An arginine on a helix of the target, a bacterial GYD domain-containing protein, stands out in a site rich in alanine, methionine and threonine. A 90-residue minibinder meets this site with its second and third helices and the loop between them.

Target sequence: MSLYFFSAKYSNAAFKGMVDTPQDREAAANKLFSAMGVKMHNIYFSISSAEIVGILEGNAENMAALEMVTMSTGTFTSIDAKEVIDSESMTAAMETANKVISAYQAPNQ

Starting binder: SEEEEERRERILEEVLEELGEEYRELARRHGKEPGELPEEVLAELRERFYKILDALDDFSPVPPGEVDEEAVARRVAAVLVRGALRRRLS

A model of the two together, with the target as the first chain:
């Protein structure tokens, strides 16, 4: 399971539909994402750029499926889902890389 | 609606047949005997298919006339069927 910084821009039709029939966008998104095996942590909205952003958690297959499915409805004009890691994981990755680099550059050790 | 339910069921059956044929051929090329999806897997897949489509209807604020509902249903079916078949062959 991986974390993704998810950012999607609403289409003009979708934004109009949200204004015409206001509803809890977080509840609707959570219902869909959980049905697709994706956990939604926190989400936020940018009005100026017409975006929904948040941290999602899922495997790569389910994330790709979620992106393809939501794009097919015309709800979003674009999606960016960037895999991210927490600070602990980043430190561990840097330590691993250091060990590999050091071993390569120190052949008499 | 009953028309929508019949359309969704037809689409799922079509996708199952199409992708099942592709996976059975792939399994034979790798020296494996292809199996069919177990009935409990098919039942779960069918339940998820309808649950996802209902959730998409609630999620999408796009007017119904502006959505190609058949294309959406085929995409969802393909995602679910590929996942199930891939797990069966692994």
């Amino acid at each position: 399971m991986s974390l993704y910084f998810f950012s999607a821009k609403y289409s003009n039709a979708a934004f109009k539909g949200m204004v015409d029939t206001p509803q809890d966008r977080e509840a609707a998104a959570n219902k869909l994402f959980s049905a697709m095996g994706v956990k939604m942590h926190n989400i936020y909205f940018s009005i100026s750029s017409a975006e929904i952003v948040g941290i999602l958690e899922g495997n790569a297959e389910n994330m790709a499926a979620l992106e393809m499915v939501t794009m097919s409805t015309g709800t979003f004009t674009s999606i960016d889902a960037k895999e991210v890691i927490d600070s602990e994981s980043m430190t561990a990755a840097m330590e691993t890389a250091n060990k590999v680099i050091s071993a390569y550059q120190a052949p008499n050790q | 609606s009953e028309e929508e339910e019949e359309r969704r069921e037809r689409i799922l059956e079509e996708v199952l047949e199409e992708l099942g044929e592709e996976y059975r051929e792939l399994a034979r090329r790798h020296g494996k005997e292809p199996g069919e999806l177990p009935e409990e897997v098919l039942a779960e897949l069918r339940e998820r298919f309808y649950k996802i489509l209902d959730a998409l209807d609630d999620f999408s604020p796009v007017p119904p006339g502006e959505v190609d509902e058949e294309a959406v249903a085929r995409r969802v079916a393909a995602v679910l069927v590929r996942g199930a078949l891939r797990r069966r062959l692994s």

All structures and binding effects described here come from computation, and none has been measured.

At the start, the binder's loop places Phe59 against target Ala28, Ala29, Leu32, Thr70, Thr75 and Phe76, and its backbone hydrogen-bonds to that arginine, Arg25. Helix 2 lies along target Lys31, Leu32, Ala35 and Met36, while helix 3 follows the target from Glu61 to Thr73. Each design mutates the best binder so far, called the template.

## Design 1: Phe59→Leu

Against the target, the Phe59→Leu form is predicted to perform far worse than the template. No reliable bound arrangement emerges, so its contacts are unknown. Leucine is hydrophobic but smaller and not flat, and may be unable to fill the space the ring occupies.

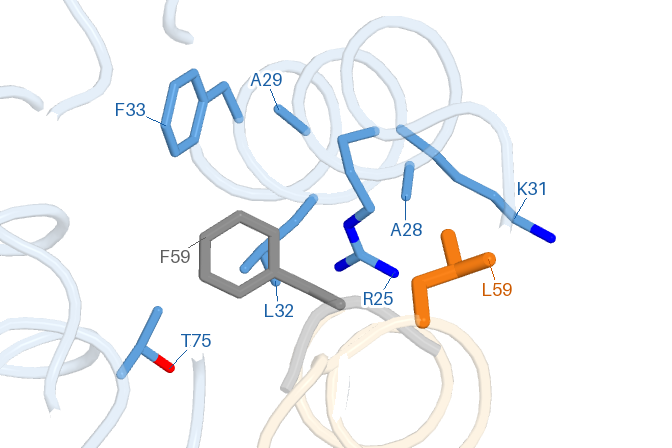
Phe59→Leu, with the old side chain in gray, the new one in orange, and target residues including Arg25, Leu32 and Thr75 in blue. Each close-up shows one of several predicted models, with close polar atoms joined by dashes; only those that persist from model to model count as bonds in the text.

## Design 2: Phe59→Trp

The binder is changed by Phe59→Trp, and what follows is a predicted enhancement of binding. Tryptophan keeps phenylalanine's packing partners and its backbone bond to target Arg25, so the larger ring probably fills the same pocket more completely. Nearby, binder Val62 gains contact with target Thr75, while binder Ser60 loses its hydrogen bond to it. This design becomes the template.

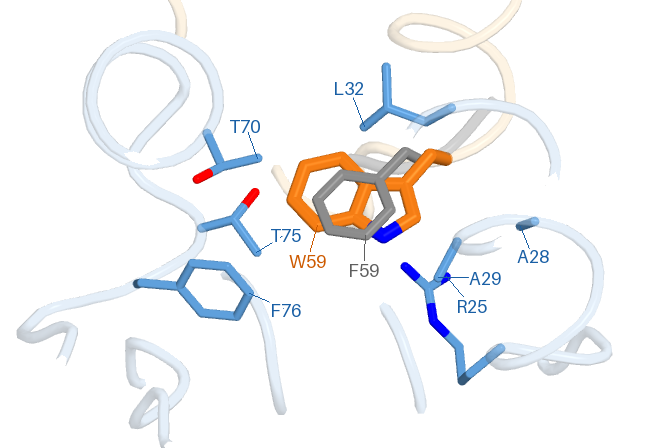
Phe59→Trp among target Arg25, Leu32, Thr70 and Phe76.

## Design 3: Trp59→Phe/Glu66→Ala

Basically, Trp59→Phe/Glu66→Ala pushes predicted binding downward. The smaller ring loses target Ala28, and binder position 66 gives up a glancing contact with target Ala13. The ring is the likelier cause, given design 2, though the alanine may contribute.

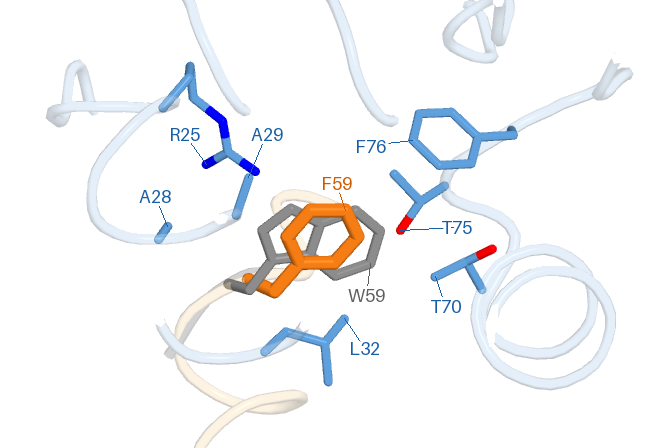
Trp59→Phe beside target Ala28, Leu32 and Phe76.

## Design 4: Arg48→Tyr

Introduced into helix 2, Arg48→Tyr is a setback for modelled binding. The arginine only grazes target Ala35 and Met36, whereas tyrosine hydrogen-bonds to the backbone of that alanine. However, binder Ala55 loses target Lys31, and binder Asp58 loses a backbone bond to target Gln23. A new hydrogen bond need not repay shifts elsewhere.

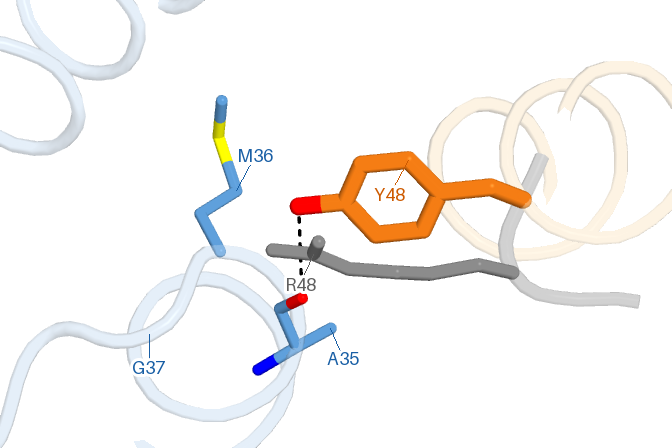
Arg48→Tyr near target Ala35, Met36 and Gly37.

## Design 5: Pro61→Ala/Arg86→Ala

Our model estimates that Pro61→Ala/Arg86→Ala greatly diminishes binding. In the binder's loop, proline rests against target Ala14, Met18, Arg25 and Thr75. Alanine keeps only the packing with Ala14, adding a backbone bond to Thr75. On helix 3, Arg86→Ala removes a salt bridge to target Glu61. Lost packing, a more flexible loop and the missing charge pair could each matter.

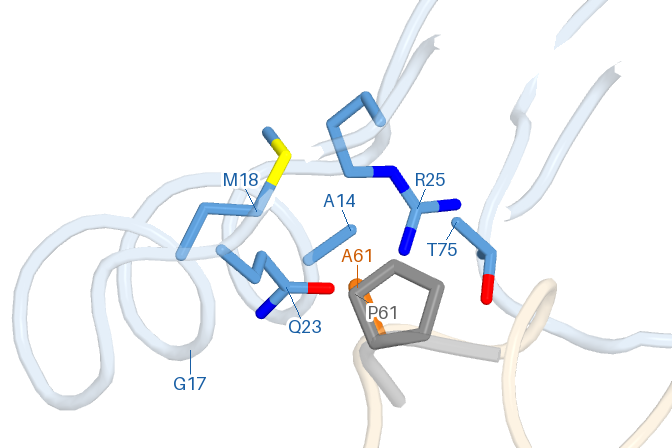
Pro61→Ala with target Ala14, Met18, Arg25 and Thr75.

## Design 6: Val76→Ile

Val76→Ile versus the template: the predicted advantage goes to the template. Both side chains reach from helix 3 to target Val69, and the contacts do not explain the decline. Possibly the extra carbon crowds a space that valine already fills.

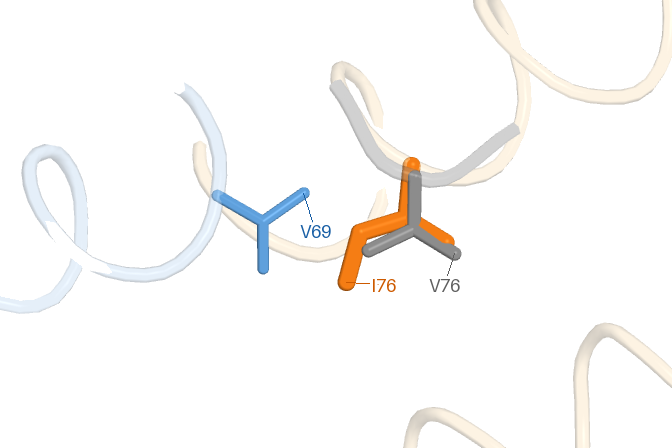
Val76→Ile against target Val69.

## Design 7: Trp59→Gln

The Trp59→Gln form is expected to bind far less well than the template. Glutamine retains the backbone bond to target Arg25 and touches target Ala28 and Leu32, but loses Ala29, Thr70, Thr75 and Phe76. A flexible, polar side chain seems a poor substitute for a broad ring, even with the backbone anchored.

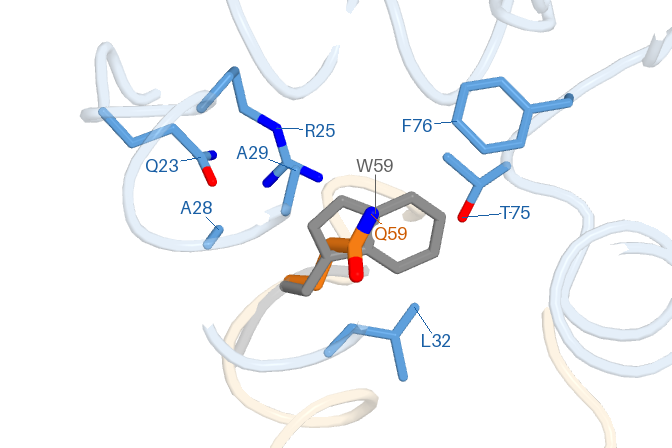
Trp59→Gln among target Arg25, Ala28, Leu32 and Phe76.

## Design 8: Val62→Ile

The binder's loop is changed by Val62→Ile, with no net effect on computed binding. Valine touches target Ala14 and Thr75, while isoleucine touches target Ala13, Ala14 and Gly74. The exchange appears roughly even, and the template keeps valine.

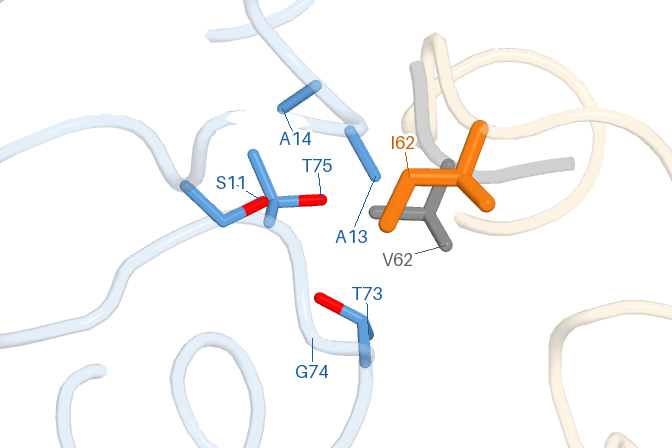
Val62→Ile near target Ala13, Ala14, Gly74 and Thr75.

## Design 9: Leu56→Glu

Leu56→Glu sends predicted binding sharply downward. Leucine on helix 2 nestles against target Leu32 and Val69, and with glutamate the binder can no longer be placed with confidence. The probable cost is stripping water from a charged group between hydrophobic side chains that offer it no partner.

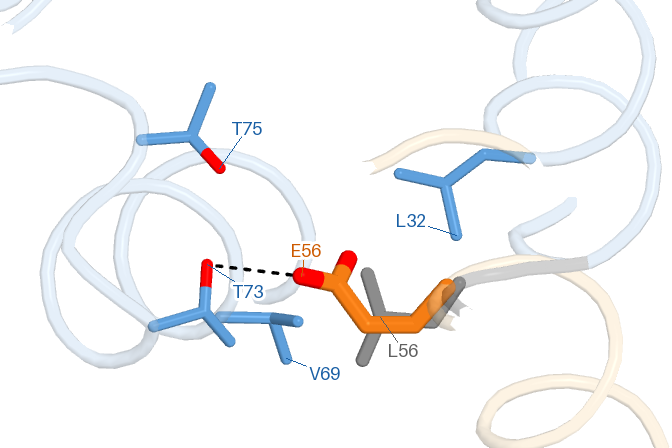
Leu56→Glu beside target Leu32, Val69 and Thr73.

## Design 10: Arg75→Ile

Introduced into helix 3, Arg75→Ile is a predicted improvement for binding. The arginine merely brushes target Met68, Val69 and Ser72, whereas isoleucine settles against Val69. A compact hydrophobic side chain plausibly suits this uncharged patch better than a long, charged one. The template now carries Trp59 and Ile75.

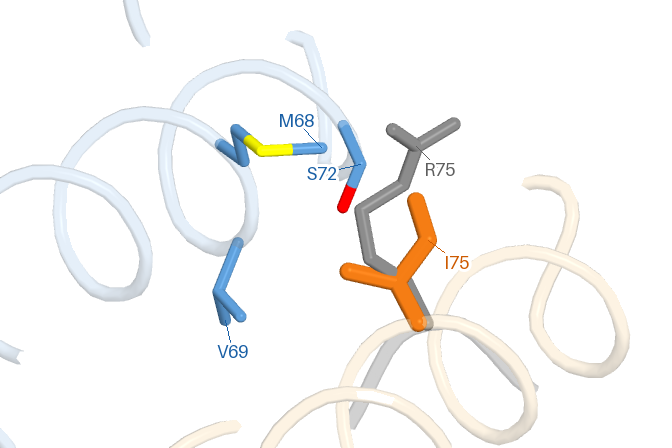
Arg75→Ile facing target Met68, Val69 and Ser72.

## Design 11: Trp59→Phe/Gly83→Ser

Our model estimates that Trp59→Phe/Gly83→Ser weakens binding. On helix 3, serine turns glycine's marginal contact with target Glu61 into a hydrogen bond. In the pocket, phenylalanine loses target Ala28 and picks up Phe33. Whatever the serine offers, it apparently cannot make up for the smaller ring.

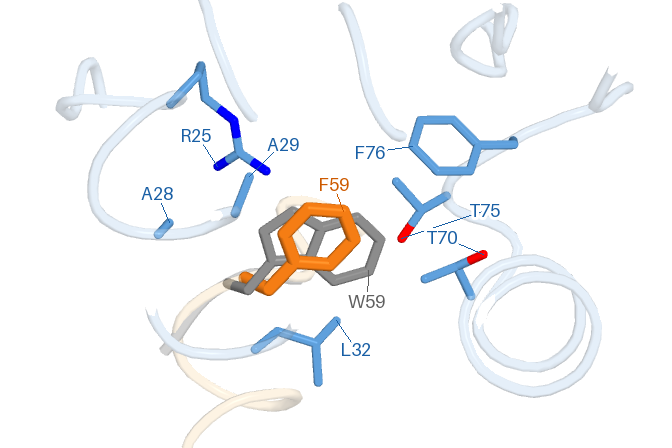
Trp59→Phe with target Ala28, Ala29, Leu32 and Thr70.

## Design 12: Leu56→Ile

Leu56→Ile versus the template is a tie in predicted binding. Isoleucine preserves the contacts with target Leu32 and Val69. Set beside the glutamate result, this suggests that hydrophobic character matters more here than exact branching. Leucine stays.

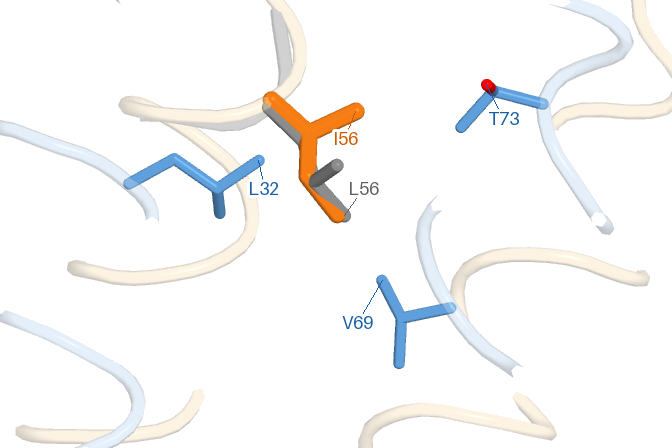
Leu56→Ile beside target Leu32, Val69 and Thr73.

## Design 13: Ser60→Thr

Against the target, the Ser60→Thr form performs worse than the template in the model. Serine lightly touches target Thr73 and Thr75, and threonine makes firmer contact with Thr73. Yet its neighbours in the binder's loop, Trp59 and Pro61, both lose their packing against target Thr75. The added methyl group may nudge the loop out of its preferred fit.

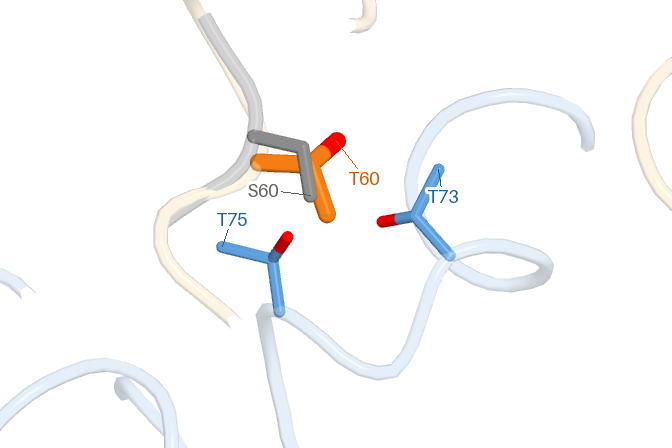
Ser60→Thr next to target Thr73 and Thr75.

## Design 14: Ala73→Ile/Ile75→Val

Helix 3 is changed by Ala73→Ile/Ile75→Val, and stronger predicted binding follows. Binder Val75 meets target Met68, Val69 and Ser72, where isoleucine meets only Val69, and binder Arg87 gains a salt bridge to target Glu61. Binder position 73 makes no lasting target contact in either form. The smaller valine may let the helix seat more closely, but an indirect effect of Ile73 cannot be excluded. Both mutations join Trp59 in the template.

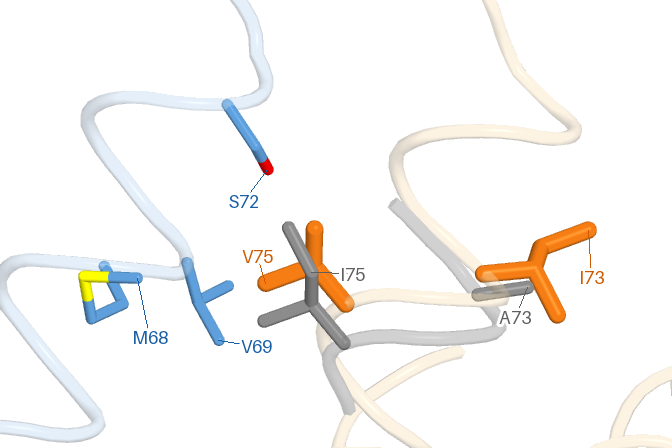
Ala73→Ile/Ile75→Val with target Met68, Val69 and Ser72.

## Design 15: Val79→Ala

Basically, Val79→Ala leaves expected binding where it is. Valine on helix 3 rests on target Ala65, while alanine only skims target Glu61 and Ala65. That packing seems to contribute little, and the template retains valine.

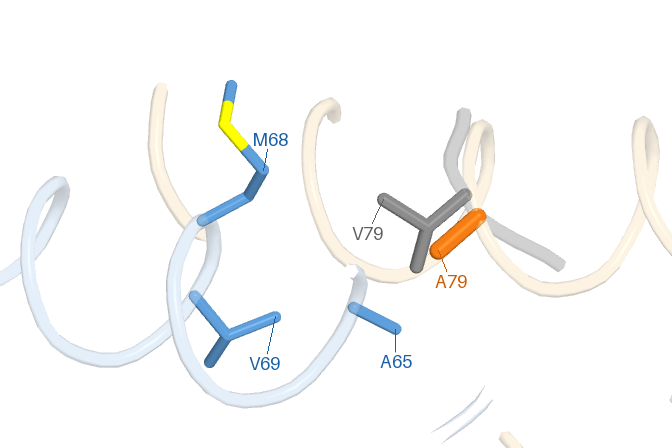
Val79→Ala near target Ala65, Met68 and Val69.

## Design 16: Glu66→Met/Val76→Ser

Introduced together, Glu66→Met/Val76→Ser is a large setback for predicted binding. Methionine firms up the loop's faint contact with target Ala13, but serine hardly reaches target Val69, which valine covers. Binder Leu56 and Val75 also lose hold of Val69. This points to a small polar residue disrupting a hydrophobic cluster, although neither mutation is tested alone.

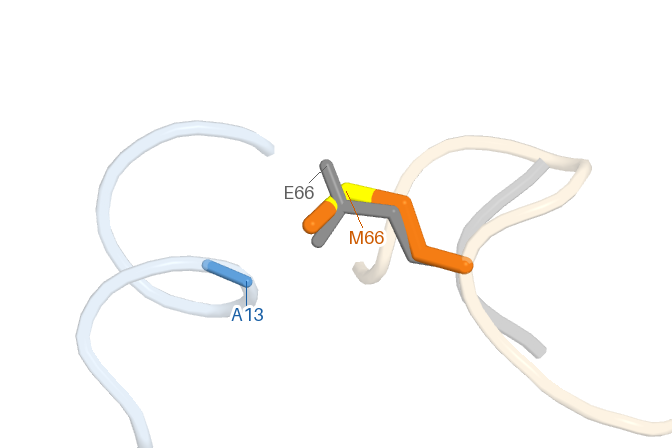
Glu66→Met beside target Ala13.

## Design 17: Trp59→Phe/Val75→Arg

By our model's estimate, Trp59→Phe/Val75→Arg diminishes binding. In this template, tryptophan hydrogen-bonds to target Thr73 and Thr75. Phenylalanine, which lacks the ring NH, loses those bonds along with packing against target Ala28, Phe33 and Thr73. Binder Arg75 keeps target Val69 and Ser72 but loses Met68. Earlier designs suggest that both reversions could contribute.

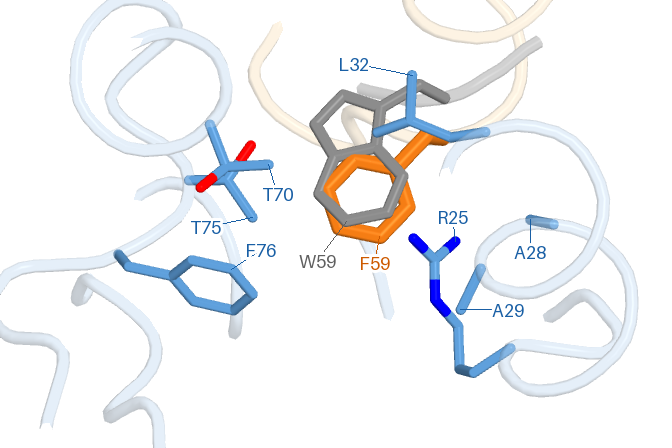
Trp59→Phe among target Ala28, Leu32, Thr75 and Phe76.

## Design 18: Glu5→Arg/Trp59→Phe

Between Glu5→Arg/Trp59→Phe and the template, the computed binding advantage lies with the template. Binder position 5, on helix 1, has no stable target contact with either charge. Phenylalanine again gives up tryptophan's wider packing and its hydrogen bonds to target Thr73 and Thr75, the more likely explanation.

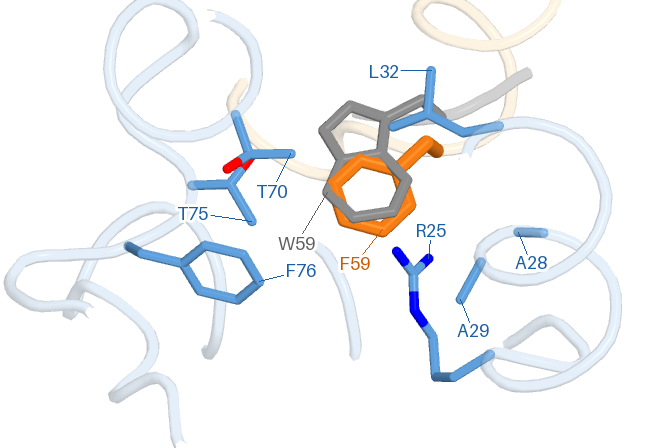
Trp59→Phe with target Arg25, Ala28, Thr70 and Thr75.

## Design 19: Val79→Phe

The Val79→Phe form is predicted to perform worse than the template. The ring keeps target Ala65 and reaches Met36, but binder Val75 loses target Ser72, and the salt bridge from binder Arg87 to target Glu61 breaks. Since alanine is tolerated here, the trouble is probably excess bulk displacing helix 3.

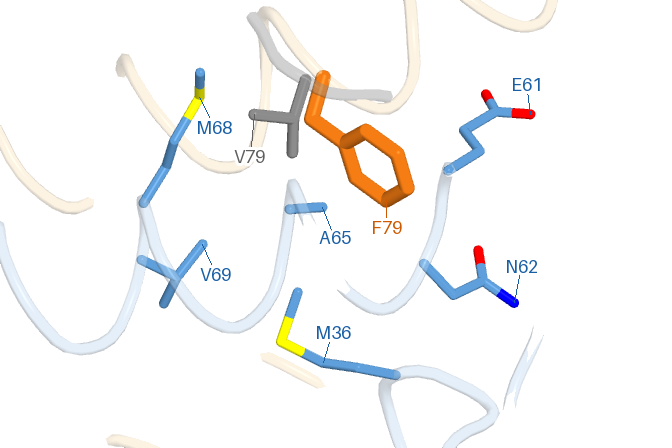
Val79→Phe near target Met36, Glu61 and Ala65.

## The resulting binder

The best overall is design 14, which differs from the start by Phe59→Trp/Ala73→Ile/Arg75→Val. It is predicted to bind far better than the starting binder, and its interface is modelled with confidence.

Final sequence: SEEEEERRERILEEVLEELGEEYRELARRHGKEPGELPEEVLAELRERFYKILDALDDWSPVPPGEVDEEAVIRVVAAVLVRGALRRRLS

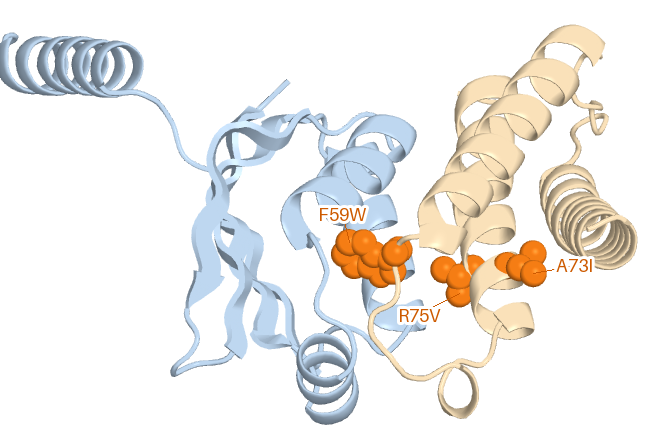
The whole final complex, with the target in pale blue, the binder in pale orange and the side chains that differ from the start as orange spheres.

## What this target wants

Above all, the predictions favor a large aromatic side chain at binder position 59, in the pocket around target Leu32, Thr70 and Phe76. Tryptophan, offering both a broad surface and a hydrogen-bond donor, leads phenylalanine, while leucine and glutamine fall far behind. In the adjoining loop, they favor keeping Ser60 and probably Pro61, with valine or isoleucine at 62.

They also favor modest hydrophobic side chains around target Val69: leucine or isoleucine at binder position 56, valine at 76, and isoleucine or valine at 75, where valine does best in combination with binder Ile73. Position 79 can be valine or alanine. Salt bridges from binder Asp58 to target Lys31 and from binder Arg87 to target Glu61 complete the modelled interface, though their separate worth is untested.

The predictions argue against charged or polar side chains in the hydrophobic cluster, against tyrosine at binder position 48, and against added bulk at 60, 76 or 79. Several of those larger residues make a new contact while others slip away, so a mutation is best judged across the whole interface.